Designing a small binder for a YHS domain protein

The surface this binder covered, on a YHS domain protein from Bacteroidota, was a patchwork of loops and short helical stretches. It offered aromatic rings, a proline-bearing loop and several charged side chains. The binder, a 63-residue miniprotein, met it mainly with its second and third helices.

Target sequence: MKKALFALAFTFASFVSVKAQKQEVFAPNGKALNGYDAVAFFKQAKPVMGADNLSYTYKDVKWLFSTRTNLDAFKADPEHYCPQYGGYCAYGMAEGHKAPTQPETWTVINDKLYFNYNLKVKSMWKKDQPANIVKADKNWPELKDKQ

Starting binder: METRAELIARIKARLKEKAEAEGVTGSPMDFIKMVLERTDADAEELERLPEDMVKQHKAWLAS

All structures here were computer models, and each effect on binding was predicted from them, not measured. Every step edited the incumbent, the best design so far. Edited residues are the binder's, and the partners they touch are the target's.

Step 1. Met34 to Gln and Arg38 to Lys came together in helix 2. Met34 had rested against Tyr91 and Glu95, while Arg38 hydrogen-bonded to Tyr91 and formed a salt bridge with Glu95. Predicted affinity was similar, so the incumbent stayed. Lys38 kept the bridge but lost the Tyr91 bond, and Gln34 found a hydrogen bond to His97. Gains may have offset losses.

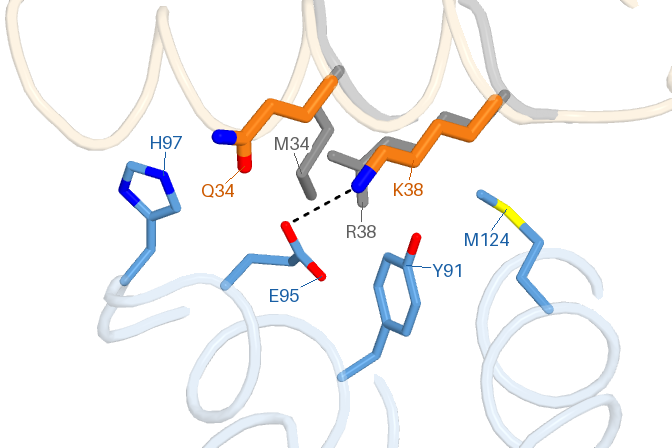
Met34 to Gln and Arg38 to Lys near Tyr91, Glu95 and His97, with old side chains gray, new ones orange and target residues blue. In every panel, a dashed line is a polar contact in that particular model; the discussion ignores those that don't recur across predictions.

Step 2. Gln56 to Leu changed a helix 3 residue that lay against Pro100, Gln102 and Tyr117 and hydrogen-bonded to the Tyr117 backbone. The substitution reduced predicted affinity and was dropped. Leucine kept those neighbors without the bond, and its branched shape may have been a poor replacement.

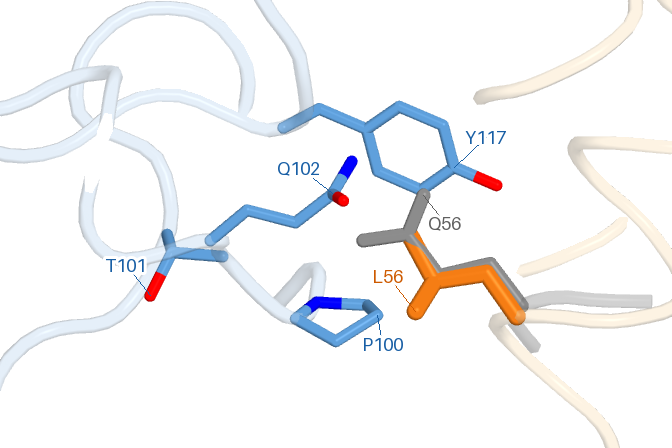
Gln56 to Leu beside the target's Pro100, Gln102 and Tyr117.

Step 3. Gln56 to Trp revisited that site, along with Ser63 to Phe at the binder's tip, which touched Pro28. In the prediction, the variant badly underperformed the incumbent. The binder shifted, Trp56 retained only Pro100, and Phe63 merely grazed the target. Either large ring might have been hard to accommodate.

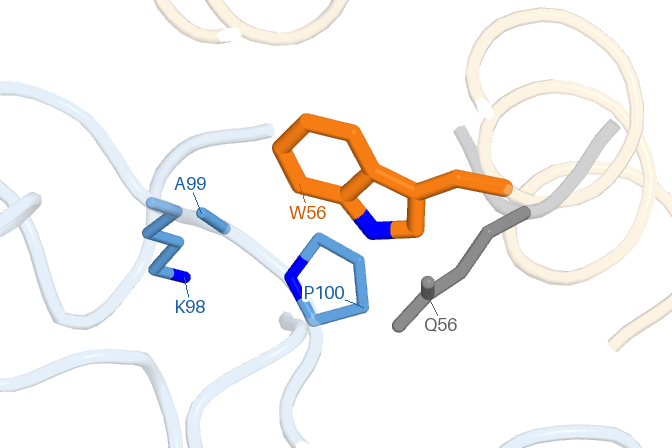
Gln56 to Trp near the target's Lys98, Ala99 and Pro100, with the old binder laid onto the new pose.

Step 4. Asp30 to Tyr altered a residue that brushed His97, and Met34 to Arg replaced the side chain lying on Tyr91 and Glu95. The variant was a far weaker predicted binder. Tyr30 stayed peripheral, while Arg34 paired with Glu95 but left Tyr91. The added salt bridge apparently could not make up for the other changes.

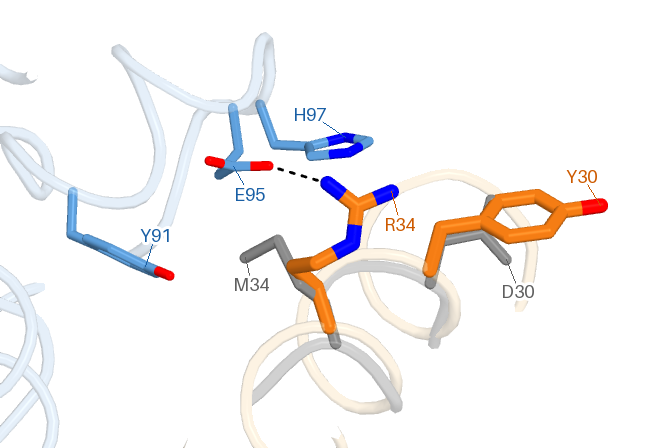
Asp30 to Tyr and Met34 to Arg around the target's Tyr91, Glu95 and His97.

Step 5. Glu45 to His and Leu49 to Asn both fell in helix 3. Glu45 had formed a salt bridge with Lys120, and Leu49 had skimmed Asn118 and Lys120. Predicted affinity was much lower, and the binder could not be placed reliably. Removing an acid beside a lysine was a plausible cause, though untested alone.

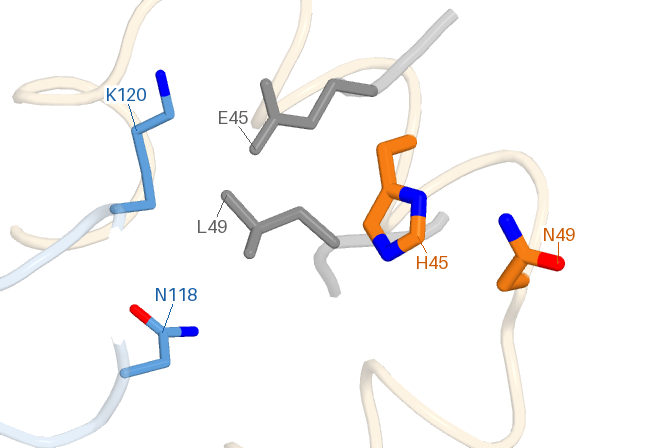
Glu45 to His and Leu49 to Asn near the target's Asn118 and Lys120, overlaid on the earlier pose.

Step 6. Met53 to Pro changed a helix 3 residue that leaned on Tyr117 and hydrogen-bonded to it through the binder's backbone. The substitution sharply reduced predicted affinity. Pro53 still touched Tyr117, but the hydrogen bonds to it from binder positions 53, 56 and 57 vanished. Proline probably distorted the helix that aligned them.

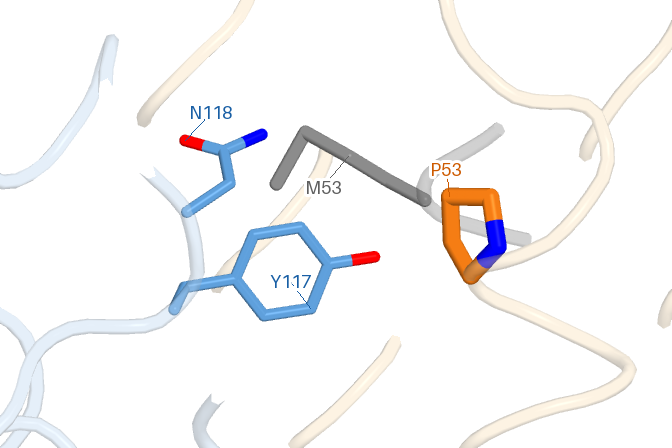
Met53 to Pro beside the target's Tyr117 and Asn118.

Step 7. Val35 to Leu enlarged a helix 2 contact with Val121 and Met124, and Asp40 to Lys reversed a loop charge paired with Lys120 and Lys127. Modelled binding fell short of the incumbent's. Leu35 kept Val121 and traded Met124 for Tyr91 and Tyr117, while the salt bridges at position 40 disappeared. A lysine facing lysines was the likelier culprit.

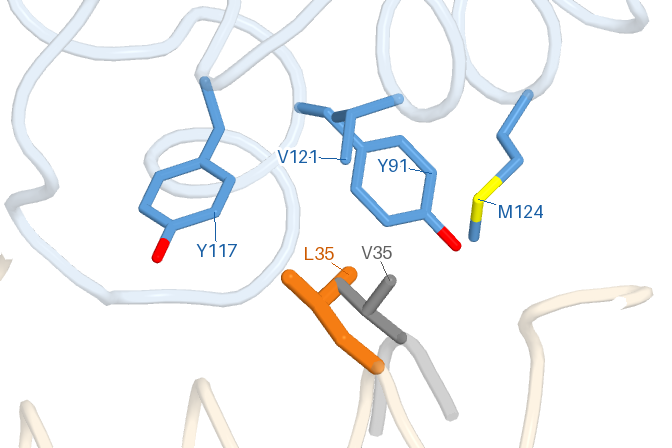
Val35 to Leu among the target's Tyr91, Tyr117, Val121 and Met124.

Step 8. His57 to Met removed a helix 3 ring that nestled against Pro100 and Tyr117 and hydrogen-bonded to the latter. The variant was predicted to be a much weaker binder, with no dependable bound arrangement. Methionine presumably could not replace histidine's combination of a flat face and polar nitrogens.

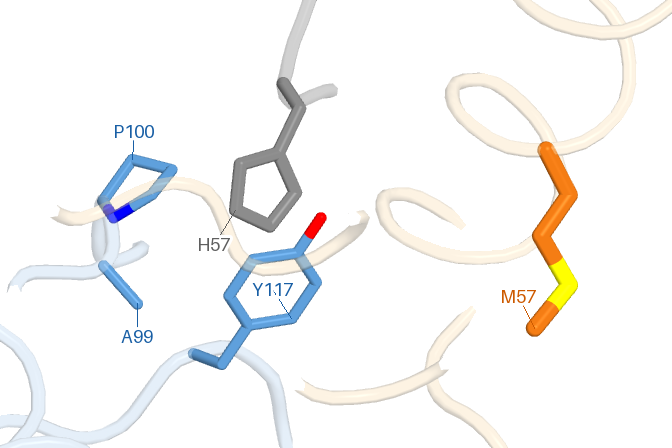
His57 to Met near the target's Ala99, Pro100 and Tyr117, overlaid on the earlier pose.

Step 9. Phe31 to Arg was paired with Ser63 to Asn. Phe31, in helix 2, had sat among Gly92, His97, Ala99 and Tyr117, and Ser63 against Pro28. Computed affinity was far lower, and the placement became uncertain. Putting a charge into the phenylalanine's largely nonpolar niche seemed more disruptive than the terminal edit, although the two were not separated.

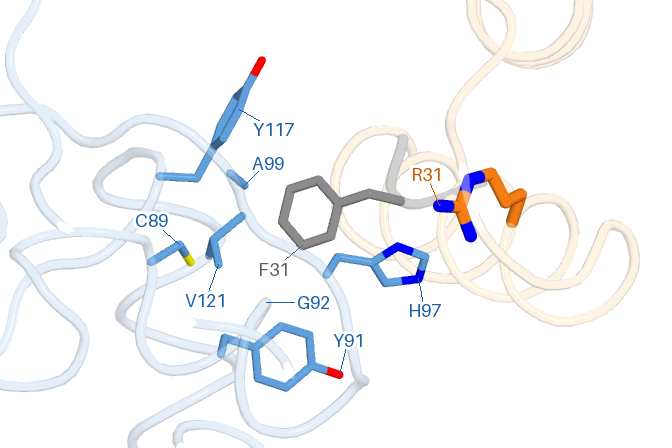
Phe31 to Arg among the target's Gly92, His97, Ala99 and Tyr117, overlaid on the earlier pose.

Step 10. Leu49 to Gln changed the residue skimming Asn118 and Lys120, and Gln56 to Asn shortened the one bonded to the Tyr117 backbone. The pair was neutral for predicted affinity and was not kept. Gln49 stayed marginal, and Asn56 made its own hydrogen bond to Tyr117. That may have helped offset losses elsewhere, including the backbone bond from binder Met53 and the bridge from binder Asp40 to Lys127.

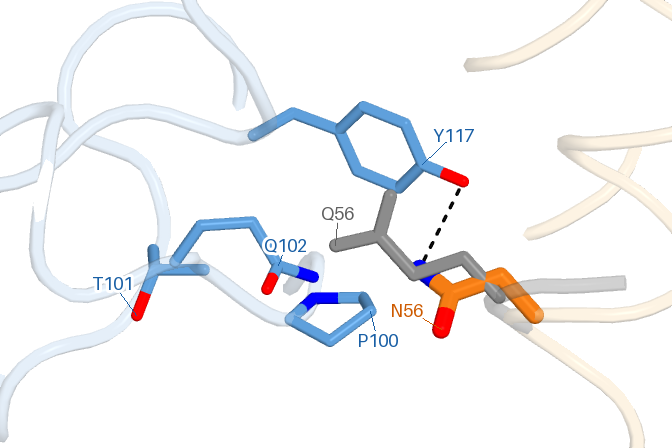
Gln56 to Asn beside the target's Pro100, Gln102 and Tyr117.

Step 11. Ser27 to Ala removed a helix 2 hydroxyl at a position hydrogen-bonded to His97, and Leu49 to Met again varied the light contact with Asn118 and Lys120. The variant outperformed the incumbent in predicted binding, and both edits were carried forward. Ala27 only brushed His97, and Met49 had no consistent partner, so contacts did not explain the gain. Both new residues favor helices, which may have helped.

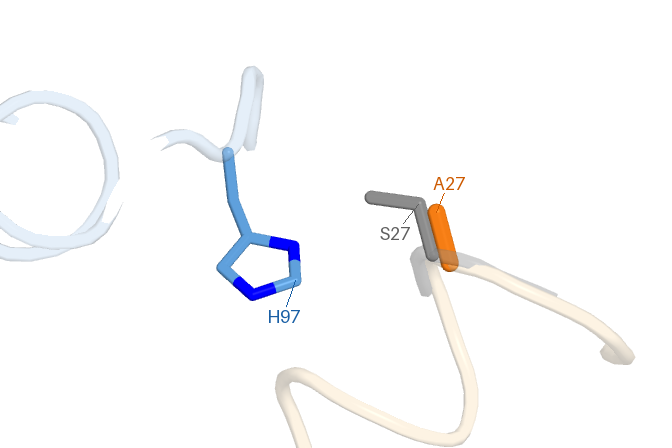
Ser27 to Ala beside the target's His97.

Step 12. Ile32 to Val trimmed a helix 2 residue at the edge of Tyr117, and Arg38 to His replaced the partner of Tyr91 and Glu95. Against the new incumbent, this was a far weaker predicted binder. Val32 stayed marginal, while His38 made neither the hydrogen bond nor the salt bridge. Histidine was probably too short and too weakly charged.

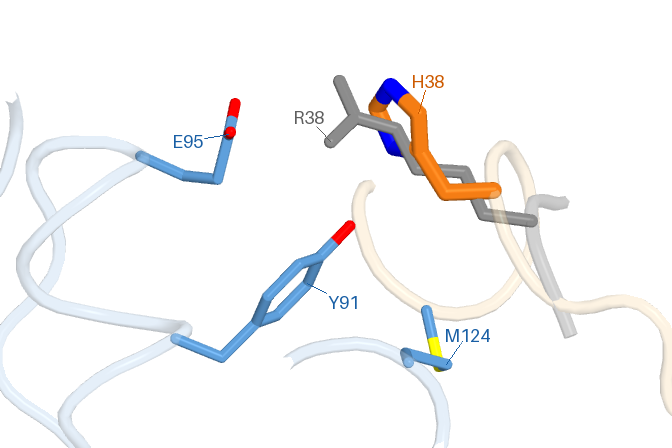
Arg38 to His near the target's Tyr91, Glu95 and Met124.

Step 13. Ile32 to Met changed that same faint contact with Tyr117, this time alone. Predicted affinity was higher, and the variant became the incumbent. Met32 still only grazed Tyr117, leaving no clear explanation at the interface. An unbranched side chain may simply have suited the helix better.

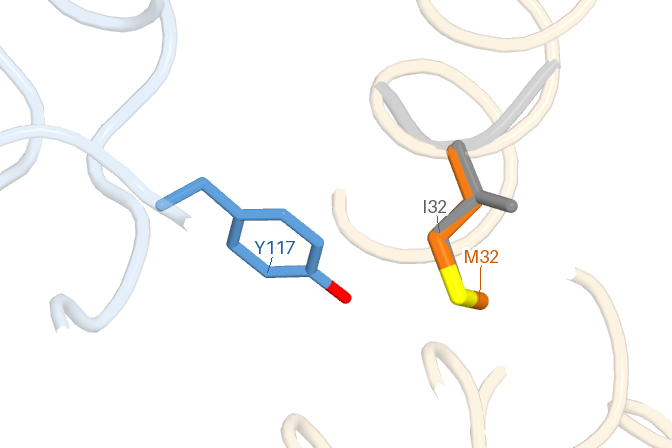
Ile32 to Met beside the target's Tyr117.

Step 14. Ala27 to Glu put a long acid where alanine had brushed His97. The substitution left predicted affinity about the same and was set aside. Glu27 did hydrogen-bond to His97, but an exposed bond competes with water, which might explain why it added little.

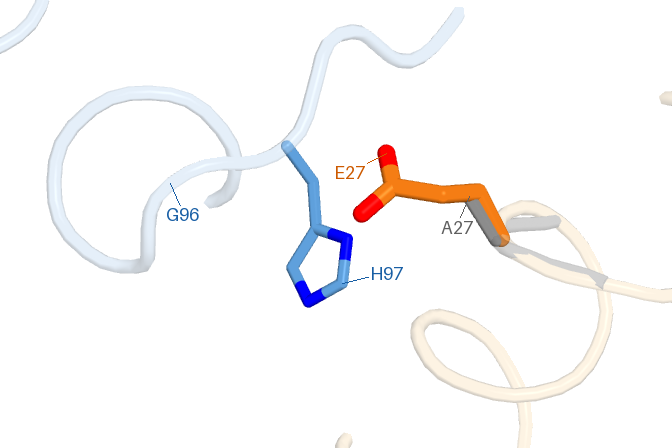
Ala27 to Glu near the target's Gly96 and His97.

Step 15. Met34 to Leu altered the contact with Tyr91 and Glu95, and Thr39 to Ala shortened a loop residue just within reach of Lys120 and Met124. Modelled binding trailed the incumbent's by a wide margin, with no trustworthy pose. Leucine may have fitted less well than the slender methionine, or the loop may have needed its threonine.

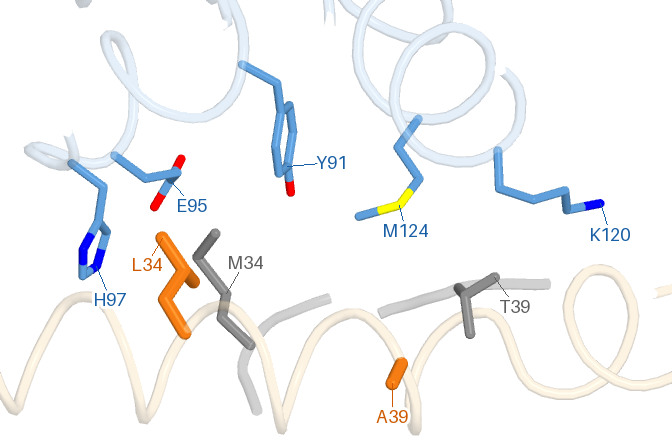
Met34 to Leu and Thr39 to Ala near the target's Tyr91, Glu95, Lys120 and Met124, overlaid on the earlier pose.

Step 16. Ala27 to His and Met53 to Phe introduced rings at the positions that brushed His97 and leaned on Tyr117, respectively. The variant was a much weaker binder by prediction. His27 made little contact, and Phe53 touched Tyr117 without the backbone hydrogen bond. Step 10 had tolerated losing that bond, so the rings' bulk may also have mattered.

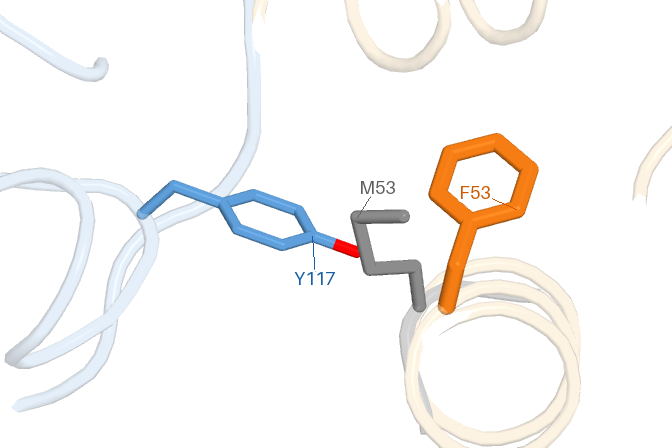
Met53 to Phe beside the target's Tyr117.

Step 17. Arg38 to Lys returned alone, at the site engaging Tyr91 and Glu95. Predicted affinity was far lower. Lys38 kept the salt bridge but lost the Tyr91 bond, and binder His57 came away from Tyr117. Arginine's broader head may have steadied the whole interface. The same edit had been tolerated in step 1, perhaps because of Gln34 or the earlier background.

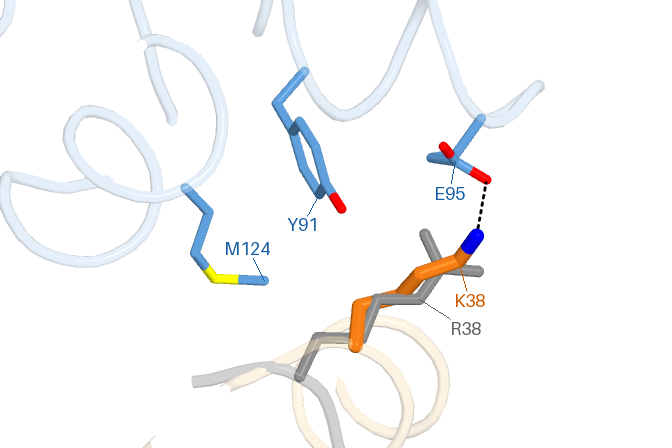
Arg38 to Lys near the target's Tyr91, Glu95 and Met124.

Step 18. Asp40 to Trp replaced the loop acid that bridged Lys120 and Lys127. The substitution greatly reduced computed affinity, and no reliable placement emerged. As in step 7, the lysines had lost an acidic partner, and the bulky ring may have compounded the problem.

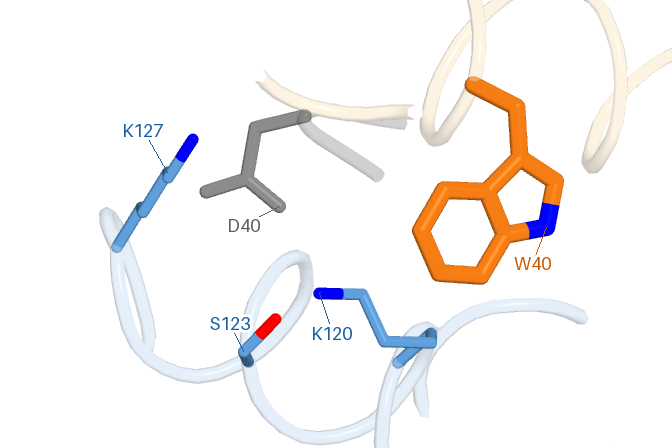
Asp40 to Trp near the target's Lys120, Ser123 and Lys127, overlaid on the earlier pose.

Step 19. Gln56 to Met changed the residue touching Gln102 and Tyr117 and bonded to the latter's backbone. Predicted binding paralleled that of the incumbent, which was retained. Met56 lost the hydrogen bond but spread across Pro100, Thr101, Gln102 and Tyr117. Its flexible chain may have compensated through broader contact, where leucine had not.

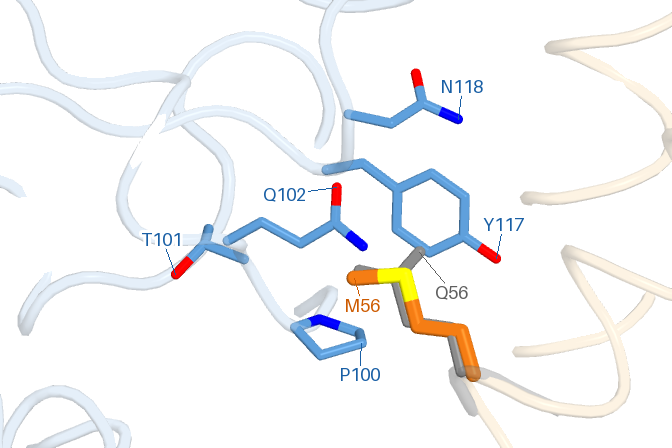
Gln56 to Met along the target's Pro100, Thr101, Gln102 and Tyr117.

The best design was the one from step 13, carrying Ser27 to Ala, Ile32 to Met and Leu49 to Met. It was predicted to bind better than the start, with a confidently modelled interface.

Final binder: METRAELIARIKARLKEKAEAEGVTGAPMDFMKMVLERTDADAEELERMPEDMVKQHKAWLAS

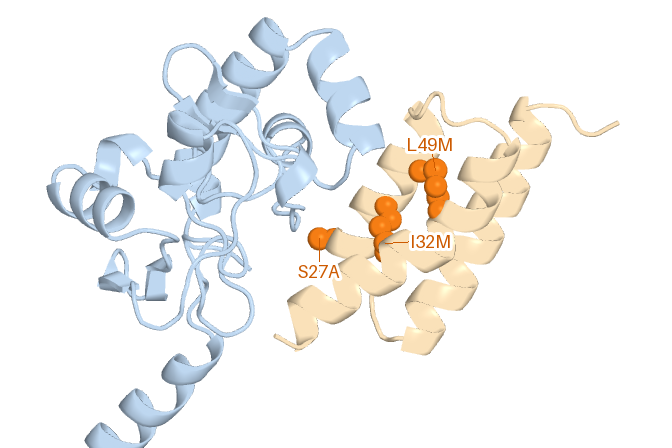
The final complex, with the target pale blue, the binder pale orange and the changed side chains as orange spheres.

For this target, the predictions favor a binder that surrounds Tyr117, using an aromatic Phe31, a flexible Met53 and a hydrogen-bonding His57. Binder position 56 appears to accept either an amide or methionine. They also favor Met34 and Arg38 against the target's Tyr91 and Glu95, and the acids Asp40 and Glu45 facing its lysines, though the evidence for Phe31, Met34 and Glu45 came from paired edits. Binder Val35 covered Val121, and Trp60, which was never varied, lay against Phe26, Tyr88 and Pro100.

The predictions argue against proline in helix 3, added bulk at binder positions 53 and 56, and removing the acids. An extra hydrogen bond or salt bridge did not guarantee a benefit. The predicted gains came at the rim, from alanine and methionine at positions that ended up hardly touching the target.